Variants of an 86-Residue Minibinder Against a Txe/YoeB Family Toxin

The target was a Txe/YoeB family addiction module toxin from Bacteria, a small protein of the kind that cells normally hold in check with a partner antitoxin. Structures and binding outcomes alike were computed here, not measured.

Target sequence: MKRRADAKERGSARRPHTLVVAIRFLHDLQHWVAVDPRTALRILRIILDIARNPREGIGKPELLKHDRSGNRSRRIDKTHRLLYRVDDEAVEFISARFHYE

Starting design: EEKEKVEKEEEKELKILEKAAEEDGRKTNPKEFEELRRAARFFLAAMPIGYRAYRNKHNKNPDSRVKIPLDYDKAPGPVQARVKRE

The predicted pose of the binder on its target:
């Protein structure tokens, strides 16, 4: 069961990780902060739920079959959707305004 | 400076979100409330980085996906578990 002493090195030389986020998603979030902070808060709740449960959860998750990218959506309200994609161990946030068809 | 202007706007936006979260938090789990506050800070801190990347992109397509180097250790727990390692 004993491993080599290399385990100590793993914790000491970590580099910052990257998050995959579309520029549009950041712009959409800033938009909601400016015009409707409660909607921005709902978007943040959806983000945390997606990170915990990528394929099921709040906002009536849908897999969009229009393209091959595997894009999914969550309902923000009657007009707006949060668009994202799930890969092996990562989530990419694409947009959070308007309804993509 | 441009950098200082962006930081002031970010702090203003964070205050707006924190006020909204505080009002909602009277009906919400304190743990969830803290996660929401942390998520707001994390994504709003990404705005200057994302905006600079957007201005530098060749085709300036807002639907383009870019990797934004964010401090992973400051992300909320659920987001940390899902950030892809590169």
């Amino acid at each position: 069961m004993k491993r080599r002493a290399d385990a100590k090195e793993r914790g000491s030389a970590r580099r910052p990780h990257t998050l995959v986020v579309a520029i549009r998603f950041l712009h959409d979030l800033q938009h909601w902060v400016a015009v409707d902070p409660r909607t921005a808060l709902r978007i943040l709740r959806i983000i945390l739920d997606i990170a915990r449960n990528p394929r099921e959860g709040i906002g009536k998750p849908e897999l969009l079959k229009h393209d091959r990218s595997g894009n999914r959506s969550r309902r923000i309200d009657k007009t707006h959707r949060l668009l994202y994609r799930v890969d092996d161990e990562a989530v990419e946030f694409i947009s959070a305004r308007f309804h993509y068809e | 400076e441009e950098k200082e202007k962006v930081e002031k706007e970010e702090e203003k936006e964070l205050k707006i979100l924190e006020k909204a979260a505080e009002e909602d938090g009277r009906k919400t789990n304190p743990k969830e409330f803290e996660e929401l506050r942390r998520a707001a800070r994390f994504f709003l801190a990404a705005m200057p980085i994302g905006y600079r990347a957007y201005r530098n992109k060749h085709n300036k397509n807002p639907d383009s996906r870019v990797k934004i180097p964010l401090d992973y250790d400051k992300a909320p727990g659920p987001v940390q578990a899902r950030v892809k390692r590169e």

The starting design used two helices, a short strand and a C-terminal loop. Helix 1 of the binder laid Ile16, Leu17 and Ala20 against target Val33 and Pro37, while binder Glu13 hydrogen-bonded to target Gln30. Helix 2 supplied the largest greasy contact: binder Phe43 sat among target Leu19, Val21, Phe25, Leu29, Ile47 and Phe93, with binder Leu36 nearby against target Leu44, Arg45 and Leu48. Binder Asp24 and Glu32 both formed salt bridges with target Arg45. In the strand, binder Val66 and Ile68 paired through their backbones with target Val21 and Leu19, and binder Arg65 formed a salt bridge with target Glu92. Binder Arg82, in the C-terminal loop, hydrogen-bonded to the backbone of target Ala51.

1. The first variant carried R37M, in helix 2 of the binder. It was more likely to bind, by the model, and became the working design. Neither Arg37 nor Met37 held a steady contact with the target, so the substitution traded a charged side chain for a neutral one away from the direct contacts. The pose shifted, and binder Arg65 came to pack on target Ala22. These contacts do not clearly explain the gain.

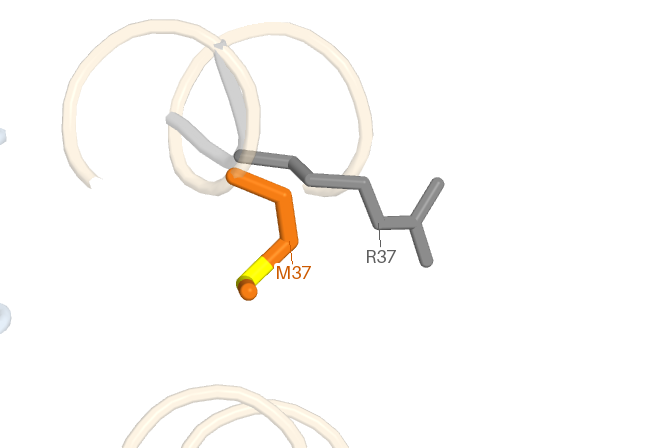
Close-up of R37M, with the old side chain in gray, the new one in orange and the target's residues in blue, though no target residue is close enough to be drawn. Only one of the repeated predictions is pictured each time, with dashes for its possible hydrogen bonds; the description keeps to bonds found in a majority of the models.

2. P78F was placed in helix 3 of the binder. The predicted binding was essentially unchanged, and the working design stayed as it was. Pro78 had made no steady contact, whereas Phe78 packed on target Ile47 and Leu48. Around it, binder Leu36 gained a contact with target Leu48 and binder Ala39 lost one. The added aromatic contact may have been offset by this local exchange.

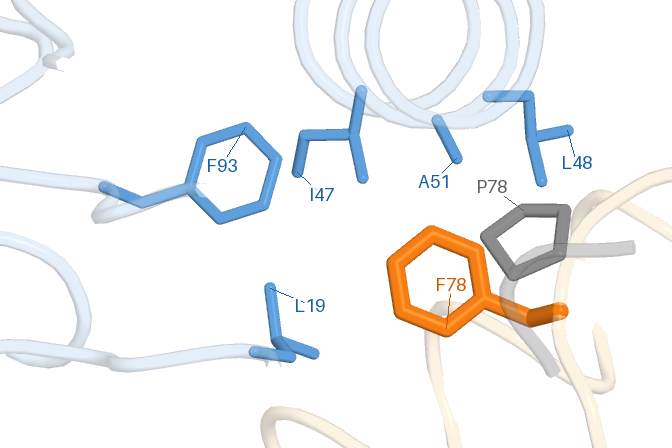
Close-up of P78F, with target residues Leu19, Ile47, Leu48, Ala51 and Phe93 drawn.

3. V66I + Y72P changed the binder's strand and the loop after it. The model saw no real difference, so neither substitution was kept. Ile66 preserved the backbone pairing with target Val21 and packed on target Ile23. Pro72 gave up what Tyr72 had provided: packing on target Arg15 and a side-chain hydrogen bond to the backbone of target Pro16. A small greasy gain may have balanced that loss, but the pair cannot be separated here.

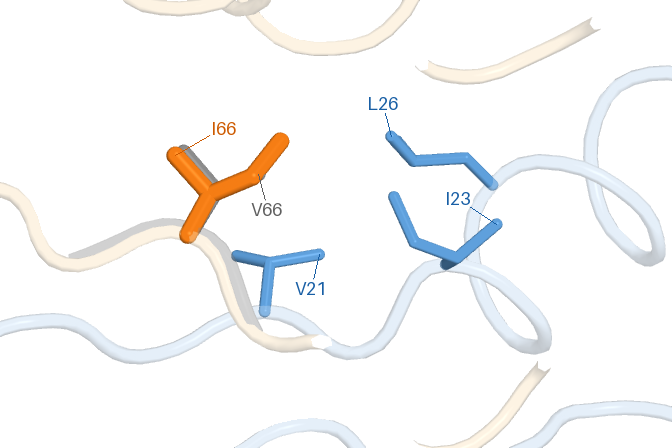
Close-up of V66I, with target residues Val21, Ile23 and Leu26 drawn.

4. R55M + R65E altered the end of helix 2 and the start of the strand. The modelled interaction was neither stronger nor weaker overall, and the working design was retained. Position 55 had no steady contact before or after. Arg65 had packed on target Val20, Ala22 and Glu92 and formed a salt bridge with Glu92; Glu65 did neither, as expected when like charges face each other. The pose shifted, costing binder Val66 its backbone pairing with target Val21, while binder Leu70 gained a backbone pairing with target Leu19. Such compensation may explain the level result.

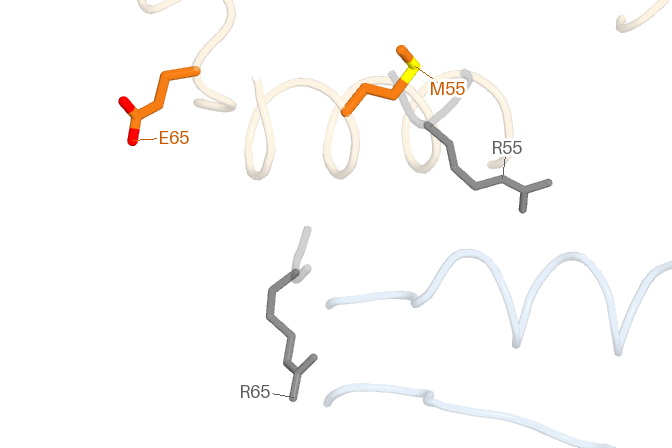
Close-up of R65E and R55M, with the old binder laid onto the new pose and no target residue close enough to be drawn.

5. Y72R tested the loop position on its own. The prediction held level, and Tyr72 stayed in the working design. Arg72 lost the contacts with target Arg15 and Pro16, and its positive charge was poorly suited to a neighboring arginine. Elsewhere, binder Tyr51 gained a hydrogen bond to target His27, while binder Glu13 lost its bond to target Gln30. The tyrosine's contacts therefore appeared dispensable in the model.

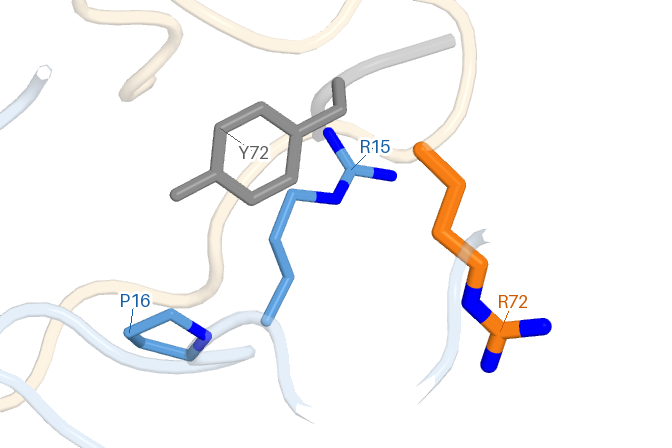
Close-up of Y72R, with target residues Arg15 and Pro16 drawn.

6. N61R + R65F changed the loop before the strand and the strand's first residue. There was no meaningful predicted change, and neither substitution was carried forward. Asn61 had only grazed target Ile23, and Arg61 held nothing steadily. Phe65 kept packing on target Val20 but, having no charge, could not keep the salt bridge with target Glu92. Binder Asp63 also lost its salt bridge with target Arg24. Retained greasy packing may have softened these losses.

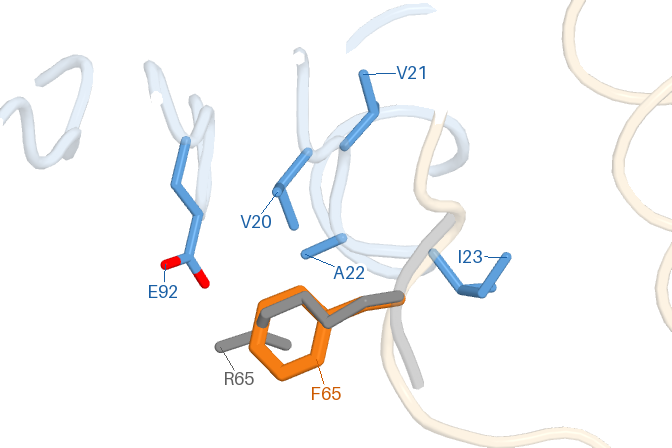
Close-up of R65F, with target residues Val20, Val21, Ala22, Ile23 and Glu92 drawn.

7. L17A shortened a side chain in helix 1 of the binder. It brought a large predicted loss, and the working design kept Leu17. That leucine had packed on target Val33 and Leu41. With alanine, the model no longer settled on a dependable arrangement of the two proteins, so the new contacts cannot be read. The likely reason is size: alanine is too short to fill the same greasy space.

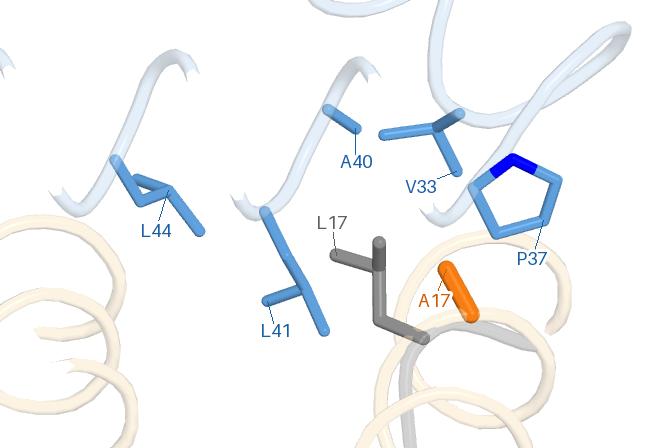
Close-up of L17A, with target residues Val33, Pro37, Ala40, Leu41 and Leu44 drawn.

8. L44F enlarged a greasy side chain in helix 2 of the binder. The variant was less likely to bind, by the model, and was set aside. Leu44 had packed on target Leu29; Phe44 kept that contact and added target Val33. More contact did not mean better predicted binding, perhaps because the bulkier ring fitted this spot less well.

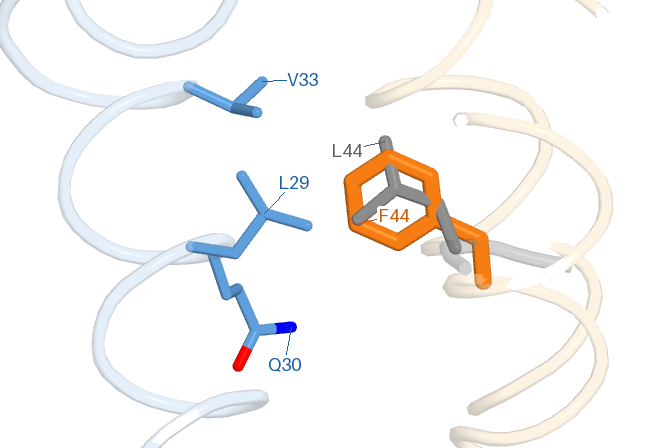
Close-up of L44F, with target residues Leu29, Gln30 and Val33 drawn.

9. A40W put the largest natural side chain at another helix 2 position in the binder. The modelled interaction got weaker, and Ala40 remained. The alanine had scarcely met target Leu44, whereas Trp40 packed on target Leu29, Val33 and Leu44. Its contacts were suitably greasy, so the contact list does not account for the loss; the sheer bulk of tryptophan is a plausible cause.

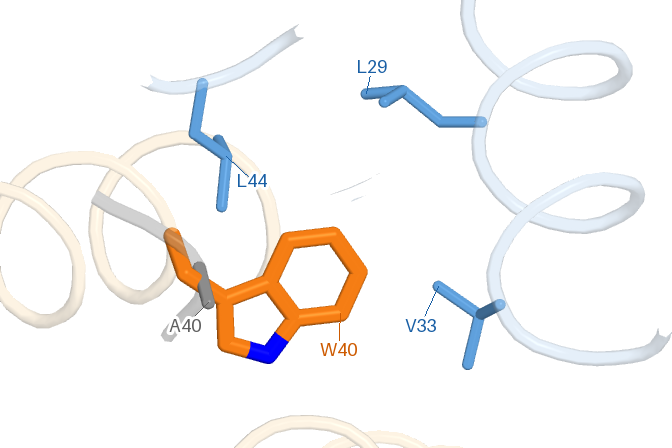
Close-up of A40W, with target residues Leu29, Val33 and Leu44 drawn.

10. P62L + I68V touched the loop and strand of the binder. The model rated this variant on a par with the working design, which was left alone. Leu62 lost the backbone hydrogen bond and packing that Pro62 had made with target Arg24. Val68 kept both the backbone pairing and the packing with target Leu19, consistent with its similar greasy character. Binder Leu17 and Leu44 gained contacts, with target Pro37 and with target Gln30 and Val33 respectively, which may have offset the losses.

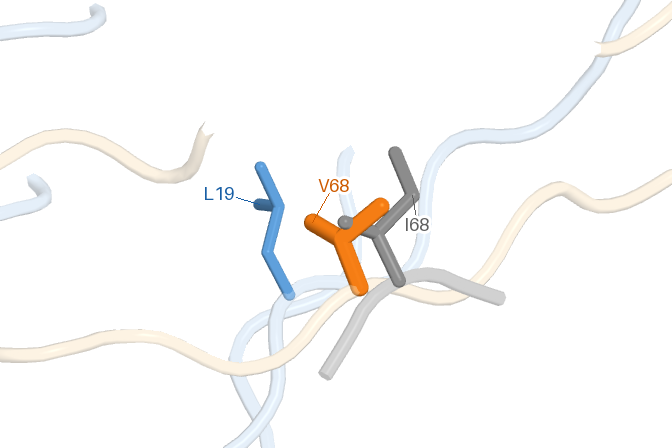
Close-up of I68V, with target residue Leu19 drawn.

11. E35R reversed a charge in helix 2 of the binder. Predicted binding did not move appreciably, and Glu35 was kept. The glutamate had made only light contact with target Leu48 and Arg52, and Arg35 touched only Leu48, again lightly. With so little contact on either side of the change, a flat result is unsurprising.

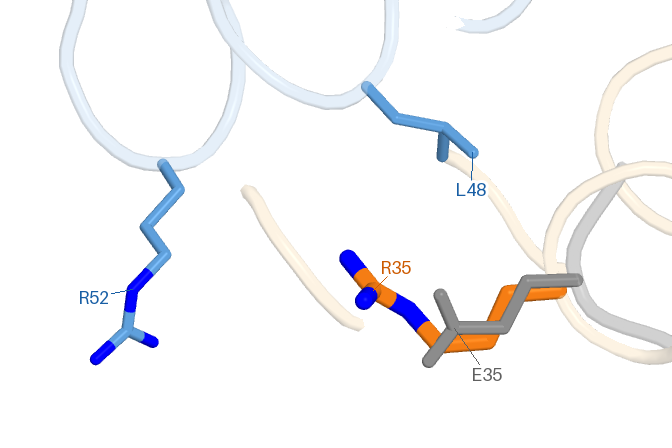
Close-up of E35R, with target residues Leu48 and Arg52 drawn.

12. E32W replaced an acidic residue in helix 2 of the binder with a large aromatic one. This gave a predicted loss, and the working design retained Glu32. The glutamate had formed a salt bridge with target Arg45; Trp32 merely brushed that arginine. Loss of the negative charge opposite a positive one probably mattered.

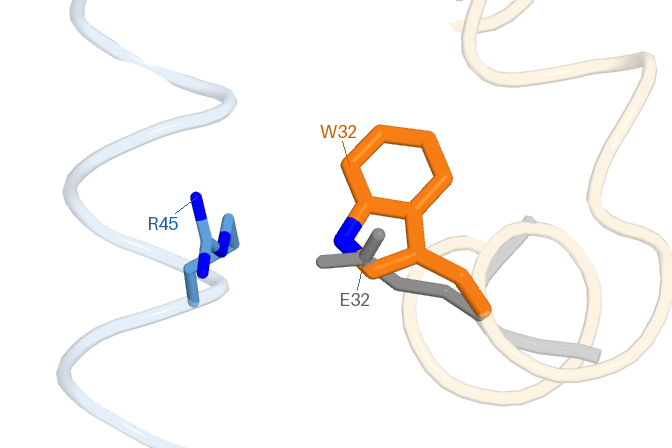
Close-up of E32W, with target residue Arg45 drawn.

13. F43L trimmed the central aromatic residue of the binder's helix 2. Binding became less likely, by the model, and Phe43 stayed. The phenylalanine had packed on target Phe25, Leu29, Ile47 and Phe93, while Leu43 reached only Ile47. Leucine was still greasy, so the smaller side chain, filling less of the pocket, is the likelier explanation.

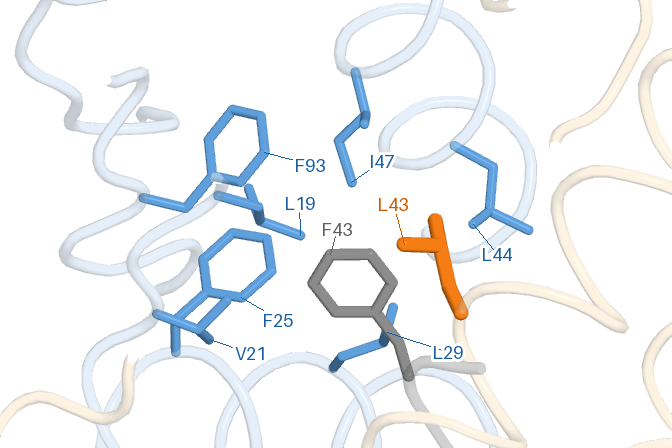
Close-up of F43L, with target residues Leu19, Val21, Phe25, Leu29, Leu44, Ile47 and Phe93 drawn.

14. L36W + R55T changed two helix 2 positions in the binder. The result was a large predicted loss, and both substitutions were dropped. Leu36 had packed on target Leu44 and Arg45, but Trp36 kept only Arg45. Position 55 made no steady contact either way. The lost greasy contact points toward position 36, although the two substitutions were never separated.

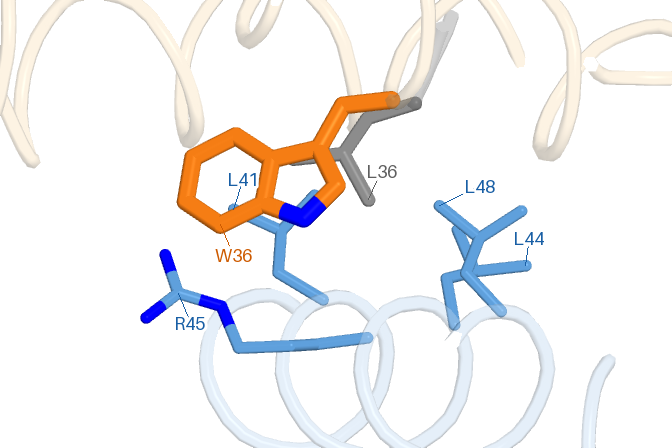
Close-up of L36W, with target residues Leu41, Leu44, Arg45 and Leu48 drawn.

15. E32S returned to the acidic position in helix 2 of the binder. The modelled interaction weakened, so Glu32 was again retained. Ser32, small and uncharged, held no steady contact and left the salt bridge with target Arg45 unformed. New contacts elsewhere, including binder Leu36 on target Leu41 and binder Phe43 on target Leu19, did not make up the difference. As with tryptophan here, the missing charge is the simplest explanation.

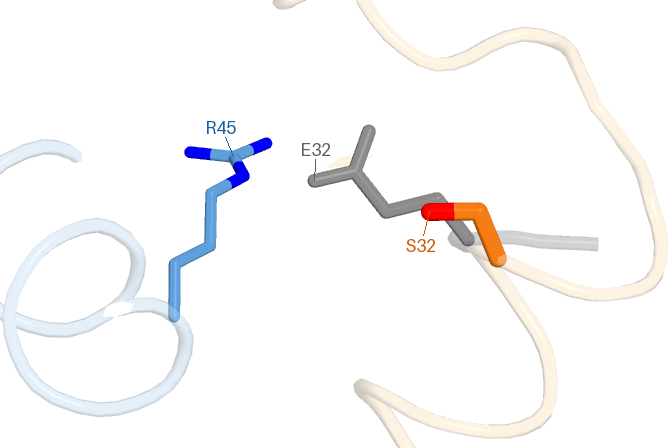
Close-up of E32S, with target residue Arg45 drawn.

16. I16K + D24E altered two positions in helix 1 of the binder. The pair produced a predicted gain and, added to R37M, became the new working design. Ile16 had packed on target Val33 and Pro37; Lys16 only skimmed these and Ala34. Asp24 had formed a salt bridge with target Arg45, whereas Glu24 packed on target Arg38. Binder Leu17 gained target Pro37, and binder Leu36 gained target Leu41, but binder Glu13 lost its hydrogen bond to target Gln30. The added greasy contacts may have helped; which substitution mattered is unresolved.

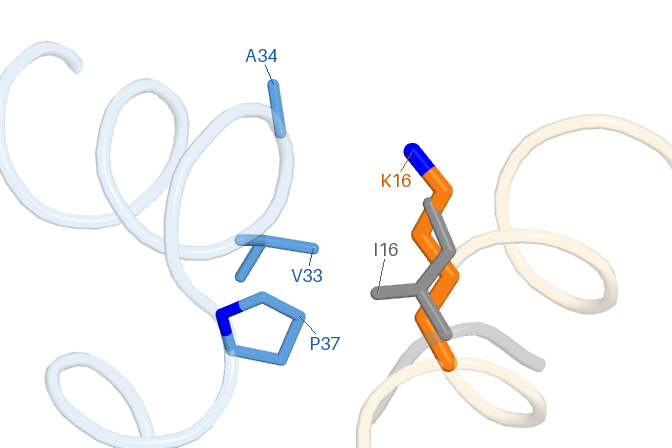
Close-up of I16K, with target residues Val33, Ala34 and Pro37 drawn.

17. F43S put a small polar residue at the center of the binder's helix 2. The variant was far less likely to bind, by the model, and the working design kept Phe43. The phenylalanine had packed on target Leu19, Phe25, Leu29, Leu44 and Ile47. With serine, the predicted placement was too uncertain to interpret contact by contact. A short, polar side chain is a poor match for this greasy pocket.

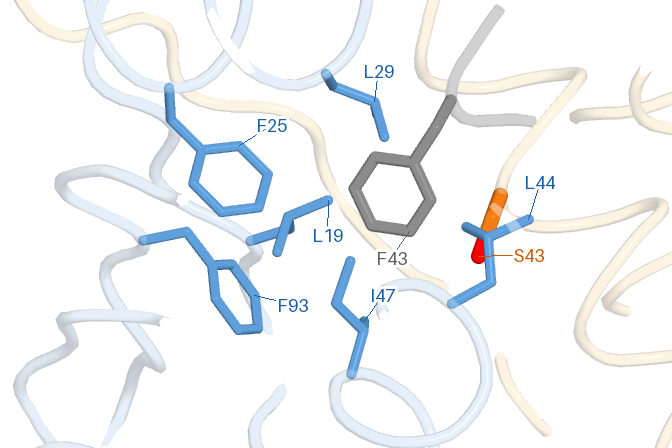
Close-up of F43S, with target residues Leu19, Phe25, Leu29, Leu44, Ile47 and Phe93 drawn.

The best design overall was the one carrying R37M, I16K and D24E, and it was far more likely to bind than the starting design, by the model. In its predicted complex, binder Phe43 and Leu17 filled the greasy surface, binder Glu32 held target Arg45, and binder Glu35 formed a salt bridge with target Arg52. Binder Val66 and Ile68 kept their backbone pairing with target Val21 and Leu19.

Final design: EEKEKVEKEEEKELKKLEKAAEEEGRKTNPKEFEELMRAARFFLAAMPIGYRAYRNKHNKNPDSRVKIPLDYDKAPGPVQARVKRE

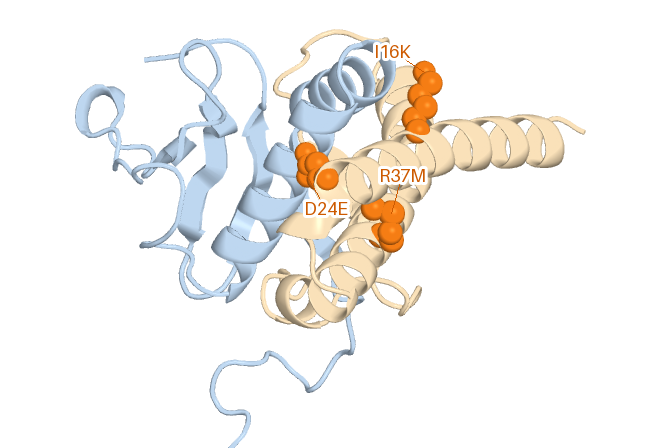
The whole final complex, with the target in pale blue, the binder in pale orange and the side chains that differ from the start shown as orange spheres.

What this target wants from a binder

The predictions favor a greasy core carried by two helices. Position 43 of the binder wants a large aromatic side chain among target Leu19, Phe25, Leu29, Leu44 and Ile47: leucine was worse, and serine far worse. Position 17 wants leucine rather than alanine against target Val33 and Leu41. Leucine also looks preferable at position 36, though tryptophan was tried there only alongside R55T.

Fit counts as well as contact. Phenylalanine at position 44 and tryptophan at position 40 both gained target contacts yet lost predicted binding, so leucine and alanine, respectively, are the safer choices there. Position 32 favors an acidic residue facing target Arg45, since neither tryptophan nor serine could replace its charge.

The edges appear more forgiving. Substitutions at positions 35 and 72 alone made no real difference, and neither did the pairs that changed position 65, even without its salt bridge to target Glu92. Valine at 68 and isoleucine at 66 kept the strand's backbone pairing, though each was tested with a second substitution. Methionine at 37 was favored for reasons the contacts do not show, and lysine at 16 with glutamate at 24 was favored only as a pair. The main things to avoid are cutting back the greasy core, crowding it with bulk and removing the negative charge opposite target Arg45.